Researcher: The target is a shikimate kinase from Bacteroidota, possibly just one domain of it.

Target sequence: MKIHFALTGFMGSGKTTIGKIIAQKSNVPFIDLDEYIEQRENKTINEIFLNGENYFRALETRYLKEILETPQSTVIALGGGTVCFNNNLQLIRQHAWLIALLPEITILTERLWKEKDKRPLLKNITSKDELAAFIEKKLKERMPFYMQADWIVS

Starting minibinder: MARRRRRRRRRRVEVEVLRPSGGGERRERVTVELEYDEDDDLSEEELKLAAKLAVALAEYRAGGKLRVSPPSFFLFFRRFRRRRRRRR

In silico complex, binder last:
């Protein structure tokens, strides 16, 4: 039975903002998966990655399953890569309506350019054209997974 | 000690949803009031999406019959997606 709503998409796609609005209006909990992991481990995502990506992805899948198996409906903002690992996509779709937010690259570029200084992954990027190329490259890698969502919005 | 409150914006958003009805689908126009942080940069399409999702979740919670919702909910969103892809 699908009782959860899970939002996937690239950084800057609106997952957290749209997720919070939906959860508030529907009077259900909103969960940001990365924040949930940080709270449960009492460590930042970066600190967890010091033990390697496989270690992080194992924790991600474990906490994801914990949330999805609760009997209370939630709205979940997933990490940008969550659906790409450990058959998480299949697990999510068994318990949740999976929604991929895929705004145009120009929209992502504008949003991420405004937040460039706040995101370590973007610190070496010096122009909007370079940022758009970076976004396009990462989206190409992830798009096969996002396209498996129950529905896709752009 | 008083805390500075973030300014909130309210918008009434009208959206059309599809529901199962007998042997077909029935269009229903729904108005949803959304409240959100004024600092958020939300497009009209994002507001419409949020309103549609809020309706779907609220109906599930009120009726507990998401089984009735998935066909109309699924067709609504998949039809929109498929139309966009065909224009390519």
């Amino acid at each position: 039975m699908k009782i959860h709503f899970a939002l996937t998409g690239f950084m800057g796609s609106g997952k957290t903002t749209i997720g919070k609005i939906i959860a508030q209006k529907s009077n259900v909990p909103f969960i940001d998966l990365d924040e949930y992991i940080e709270q449960r481990e009492n460590k930042t995502i970066n600190e967890i990655f010091l033990n390697g990506e496989n270690y992080f992805r194992a924790l991600e899948t474990r906490y994801l399953k914990e949330i999805l198996e609760t009997p209370q409906s939630t709205v979940i903002a997933l990490g940008g890569g969550t659906v790409c690992f450990n058959n998480n996509l299949q697990l999510i779709r068994q318990h949740a309506w999976l929604i991929a937010l895929l705004p145009e690259i120009t929209i992502l570029t504008e949003r991420l350019w405004k937040e460039k200084d706040k995101r370590p992954l973007l610190k070496n990027i010096t122009s909007k054209d370079e940022l758009a190329a970076f976004i396009e490259k990462k989206l190409k890698e992830r798009m096969p997974f996002y396209m498996q969502a129950d529905w896709i919005v752009s | 000690m008083a805390r500075r409150r973030r300014r909130r914006r309210r918008r009434r958003v009208e959206v059309e949803v599809l529901r199962p009805s007998g042997g077909g689908e029935r269009r229903e126009r729904v108005t949803v009031e959304l409240e959100y942080d004024e600092d958020d940069d939300l497009s009209e399409e994002e507001l419409k999406l949020a309103a549609k999702l809020a309706v779907a979740l609220a109906e599930y919670r009120a009726g507990g019959k998401l089984r009735v919702s998935p066909p109309s909910f699924f067709l609504f969103f998949r039809r929109f997606r498929r139309r966009r892809r065909r224009r390519r």

Where does the binder sit?

Modeller: Its first helix lies against a largely nonpolar patch that includes target F5, I22, I99 and W151, while its second strand runs past target I21 and K25. All structures and outcomes here are computed, and no affinity is measured.

Researcher: Take the mutant L57->K + R78->E. Binder L57, in the first helix, rests against target F5, S26 and V28; R78, in the second, has no lasting contact.

Modeller: Predicted affinity is far lower, and the mutant cannot be placed reliably. Putting a charge into a greasy patch is a likely cause, though the second swap may contribute.

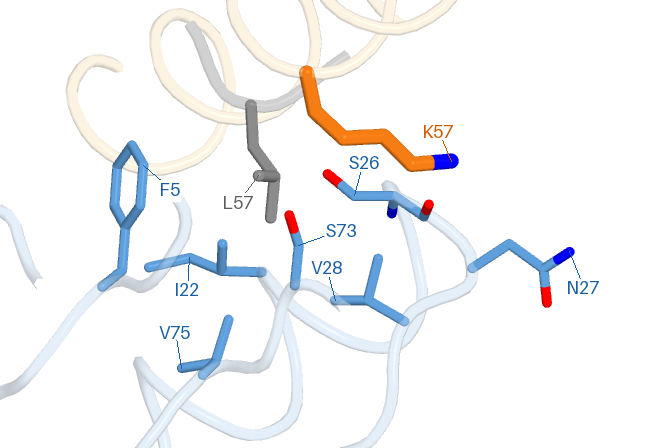
L57->K on the parent's pose near target F5, S26 and V28, with the old side chain gray, the new one orange and target residues blue. Dashes in these pictures mark polar contacts in a single prediction; the discussion ignores those that don't recur across predictions.

Researcher: What about D41->S + L66->V? Both are in loops: D41 grazes target R111 and K114, and L66 leans on target W97.

Modeller: Predicted affinity is essentially unchanged, so the parent sequence stays. Neither new residue holds a contact, but the binder shifts and its Y60 reaches target F5 and W97, perhaps compensating.

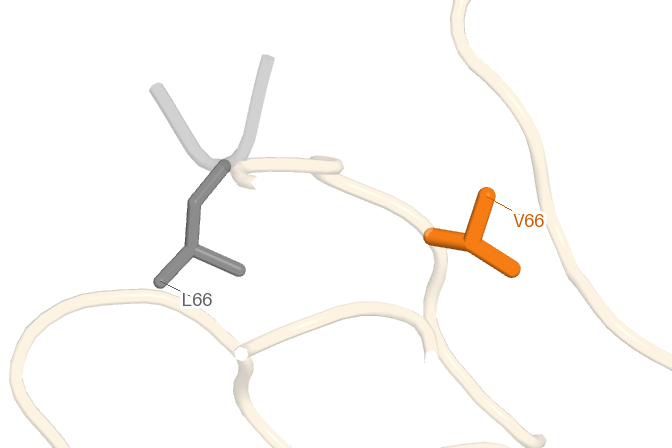
L66->V, with the parent overlaid on the new pose and no target residue near enough to draw.

Researcher: And L34->Y + Y36->I? Both strand residues sit against target I21.

Modeller: This is expected to reduce affinity. No dependable pose emerges, so I can only suggest that the fit around I21 depends on where the large and small side chains sit.

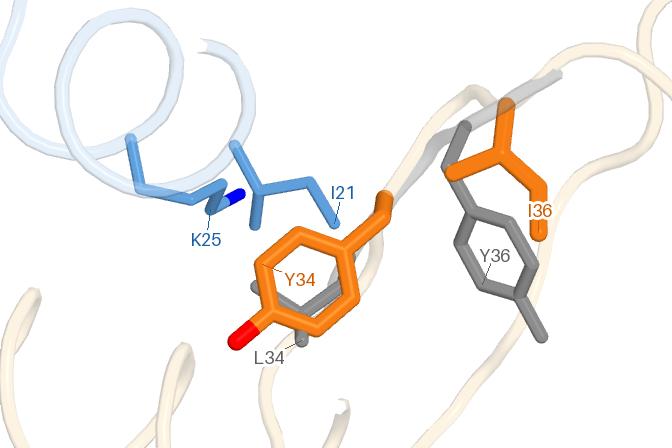
L34->Y + Y36->I beside target I21 and K25.

Researcher: How does R67->P + F74->L fare? Neither binder residue, one in a loop and one in the second helix, touches the target consistently.

Modeller: Predicted affinity increases, and this becomes the parent sequence. P67 settles against target W151 while L74 makes no stable contact. In the shifted pose, binder L42 gains target I21 and L49 gains I18, though F73 leaves W151. Proline may stiffen the loop and suit the tryptophan's flat face, but the two swaps share the credit.

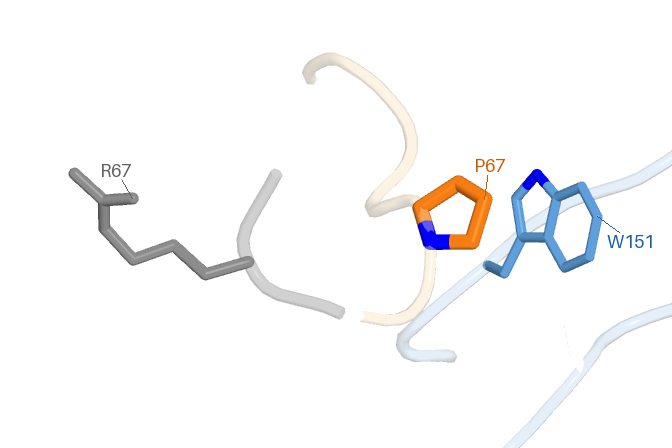
R67->P by target W151, with the earlier binder overlaid on the new pose.

Researcher: From that parent, consider V32->A + E46->R. Binder V32 brushes target K25 from the strand, and E46, in the first helix, forms a salt bridge with target R111.

Modeller: Predicted affinity is lower. A32 loses its contact. R46 hydrogen-bonds to the backbone of target G12, but it brings a positive charge close to R111, and that repulsion probably outweighs the new bond.

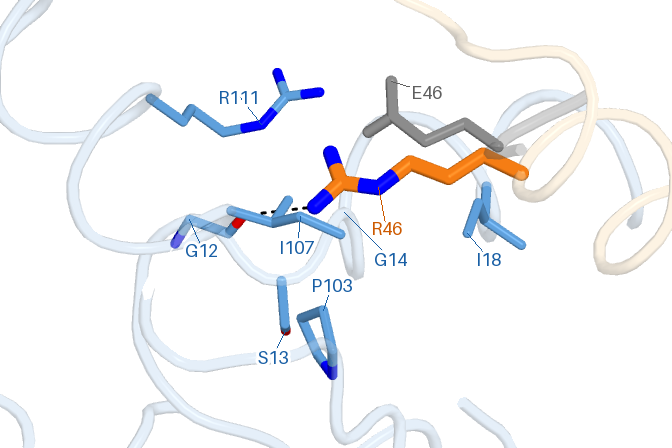
E46->R among target residues including G12, I18 and R111.

Researcher: What of E35->M + E46->Q? Binder E35, on the strand, hydrogen-bonds to target Q24, and E46 has its bridge to R111.

Modeller: The pair is expected to reduce affinity sharply. M35 and Q46 only skim those partners, and the binder moves. Methionine cannot replace that hydrogen bond and glutamine has no charge, so losing two polar anchors together could explain it.

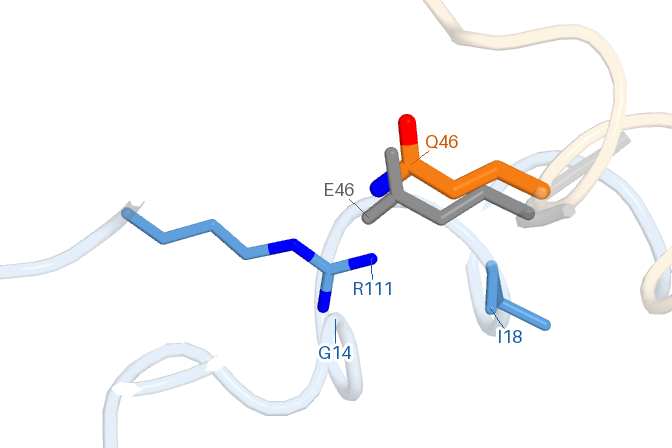
E46->Q near target G14, I18 and R111.

Researcher: Suppose we take P67->R + S72->T. Binder P67 lies on target W151, and S72, in the second helix, against target M147.

Modeller: Predicted affinity decreases. R67 finds no regular partner and T72 just reaches target S154. As the pose shifts, binder S69 loses its hydrogen bond to the backbone of target I152. This fits a useful role for proline, although threonine's extra branch could also be responsible.

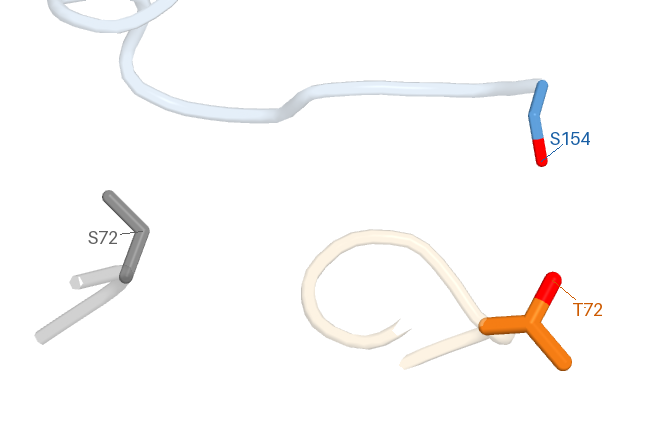
S72->T near target S154, with the parent overlaid on the new pose.

Researcher: And Y60->K + S72->T? Binder Y60, in the first helix, contacts target F5 and W97 and hydrogen-bonds to W97 and the K2 backbone. S72 again starts against M147.

Modeller: Here predicted affinity is much lower, with no trustworthy placement. Lysine is probably a poor partner for that aromatic patch, though T72 remains a suspect too.

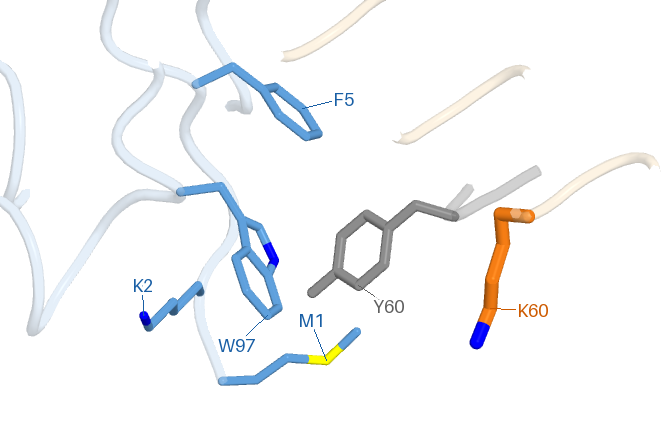
Y60->K on the parent's pose, with target M1, K2, F5 and W97.

Researcher: How about Y36->Q + V68->A? Binder Y36 covers target I21, while V68, in a loop, hardly meets target D150.

Modeller: Predicted affinity decreases steeply. Neither replacement keeps a contact, and the repositioned binder loses hydrogen bonds from R8 to target Q24 and from S69 to target I152. Glutamine likely makes a poor cover for I21. Isoleucine at 36 was also part of a losing mutant, so the ring itself may matter.

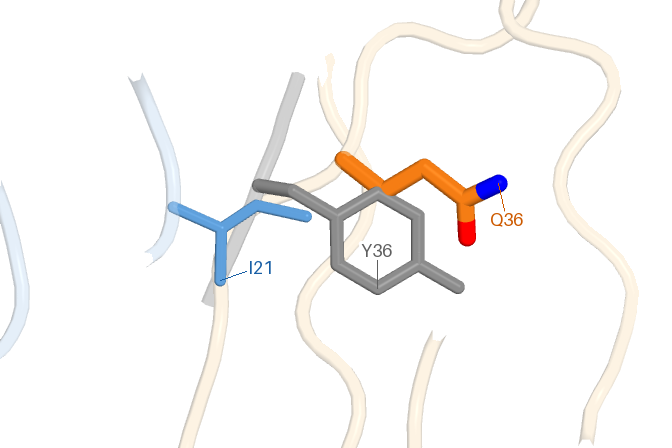
Y36->Q beside target I21.

Researcher: Take L66->G + P67->K. These loop residues rest on target F5 and W97, and on W151, respectively.

Modeller: That is expected to reduce affinity. Both positions disengage, and binder S69 again loses target I152, though P70 picks up W97 in the altered pose. The loop presumably becomes floppier while giving up nonpolar contact.

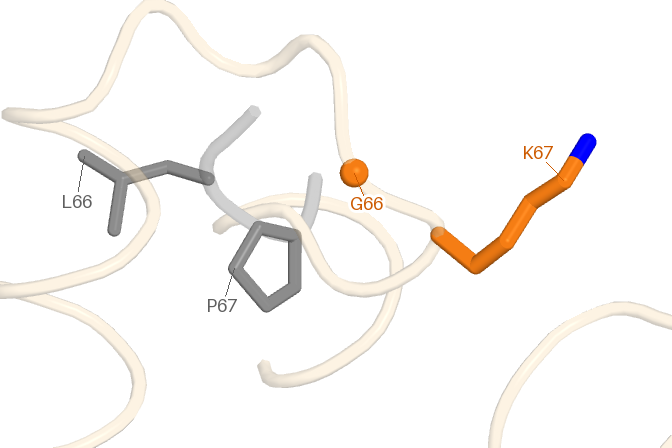
L66->G + P67->K, with the parent overlaid on the new pose and no target residue in drawing range.

Researcher: What happens with L42->V + R87->A? Binder L42 sits in a loop against target T17 and I21; R87, in the tail, has no persistent contact.

Modeller: Predicted affinity is higher, and both swaps enter the parent sequence. V42 keeps the same partners, A87 stays free, and binder E46 gains target T17. The shorter valine may let the neighbouring helix settle closer, but the contacts explain little and neither swap is tested alone.

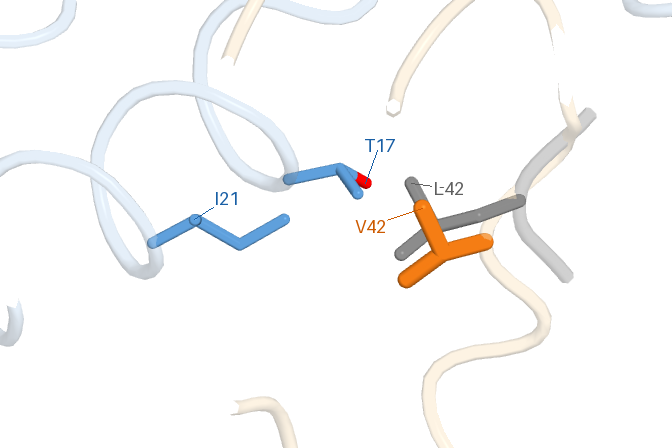
L42->V against target T17 and I21.

Researcher: Now R61->Y + L66->F. Binder R61, in the first helix, hydrogen-bonds to the backbone of target S26, and L66 contacts target W97.

Modeller: A large decrease in affinity is predicted, and the binder's position becomes uncertain. Two new rings may crowd the site, and tyrosine may not reproduce arginine's bond. Valine was tolerated at 66, so leucine itself does not seem essential.

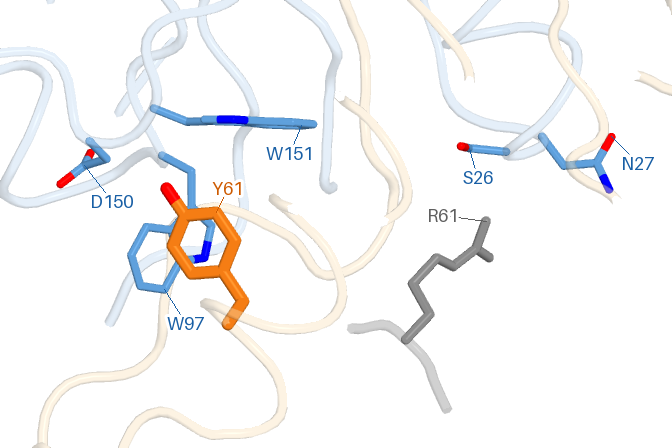
R61->Y on the parent's pose, near target residues including S26, W97 and W151.

Researcher: And E46->L + P67->Y? Binder E46 now lies against target T17, I18 and R111, and P67 against W151.

Modeller: Predicted affinity is lower. L46 retains only I18, and Y67 makes no lasting contact as the binder shifts. Every replacement at 46 or 67 since proline arrived has been in a losing mutant, suggesting that an acid and a rigid loop suit these spots, though a second swap was always present.

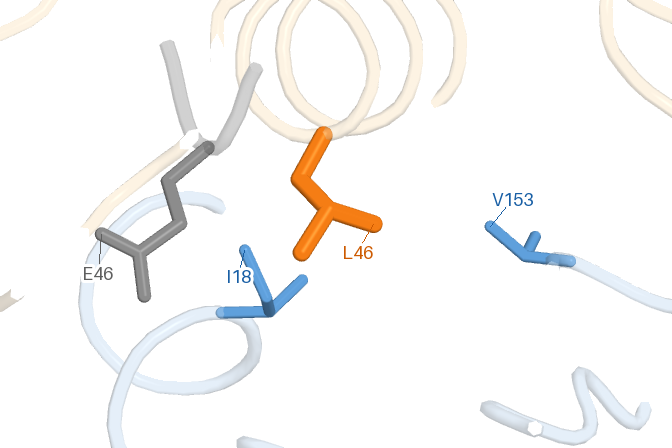
E46->L near target I18 and V153, with the parent overlaid on the new pose.

Researcher: What about L49->I + Y60->L, both in the first helix? Binder L49 meets target I18, V153 and S154; Y60 lies on target F5 and W97, hydrogen-bonding to the latter.

Modeller: These swaps are expected to enhance affinity, and they join the parent sequence. I49 keeps I18 and V153, and L60 keeps W97 without the hydrogen bond. Binder L57 gains target I22, R61 gains F5, and P70 gains W151. Leucine may leave its neighbours more room while staying nonpolar, unlike lysine, though I49 could be doing the work.

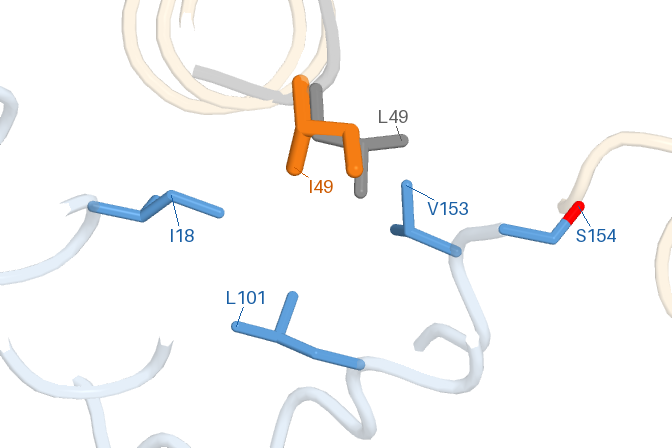
L49->I among target I18, L101, V153 and S154.

Researcher: Consider A50->G + F76->M. Binder A50, in the first helix, nestles against target I21; F76, in the second, glances off target P103.

Modeller: Predicted affinity decreases. G50 only brushes target I18, I21 and I22, M76 faintly meets S154, and binder F73 loses target I152. Glycine removes a well-placed methyl group and may loosen the helix, although methionine could add to the loss.

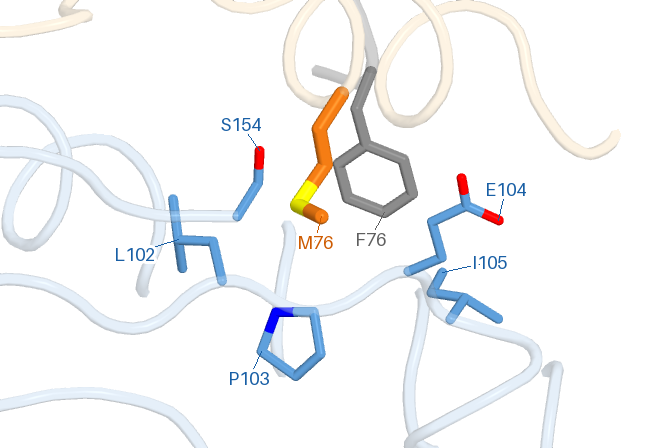
F76->M near target residues including P103, I105 and S154.

Researcher: Which design comes out best overall?

Modeller: The one carrying L42->V + L49->I + Y60->L + R67->P + F74->L + R87->A. Its predicted affinity is far higher than the starting design's, and its interface is modelled with confidence.

Final sequence: MARRRRRRRRRRVEVEVLRPSGGGERRERVTVELEYDEDDDVSEEELKIAAKLAVALAELRAGGKLPVSPPSFLLFFRRFRRRRRRAR

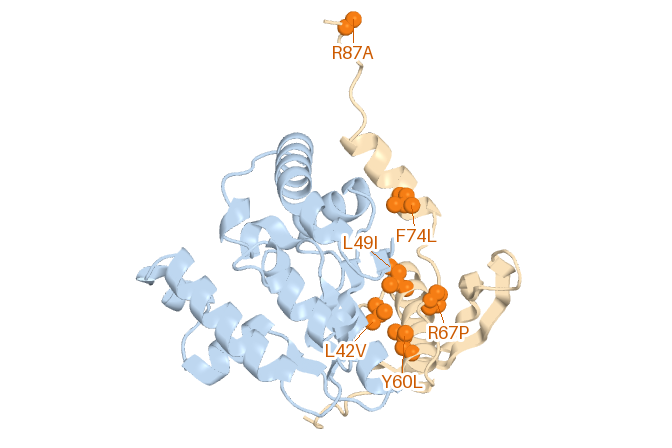
The final complex, with the target pale blue, the binder pale orange and side chains that differ from the start as orange spheres.

Researcher: So what does this target want from a binder?

Modeller: The predictions favor a nonpolar helix face with modestly sized side chains. Binder I49, A50, L53, L57 and L60 cover target I18, I21, I22, F5, W97, I99 and W151. Binder L34, Y36 and V42 enclose target I21, while L66 and P70 rest on W151. In the second helix, F73 meets target M147 and I152, and F80 meets I105, E136 and K140.

Around that core, hydrogen bonds run from binder R8 to target Q24, E33 to K25, R61 to S26 and S72 to S154. Glutamate at 46, near target R111, and proline at 67 are also favored, although the final model shows neither the salt bridge nor a steady P67 contact.

The predictions argue against lysine at binder positions 57 or 60, losing the acid at 46 or the ring at 36, glycine at 50 or 66, threonine at 72, and new rings at 61 and 66 together. Because the swaps came in pairs, each of these single-position preferences remains an inference.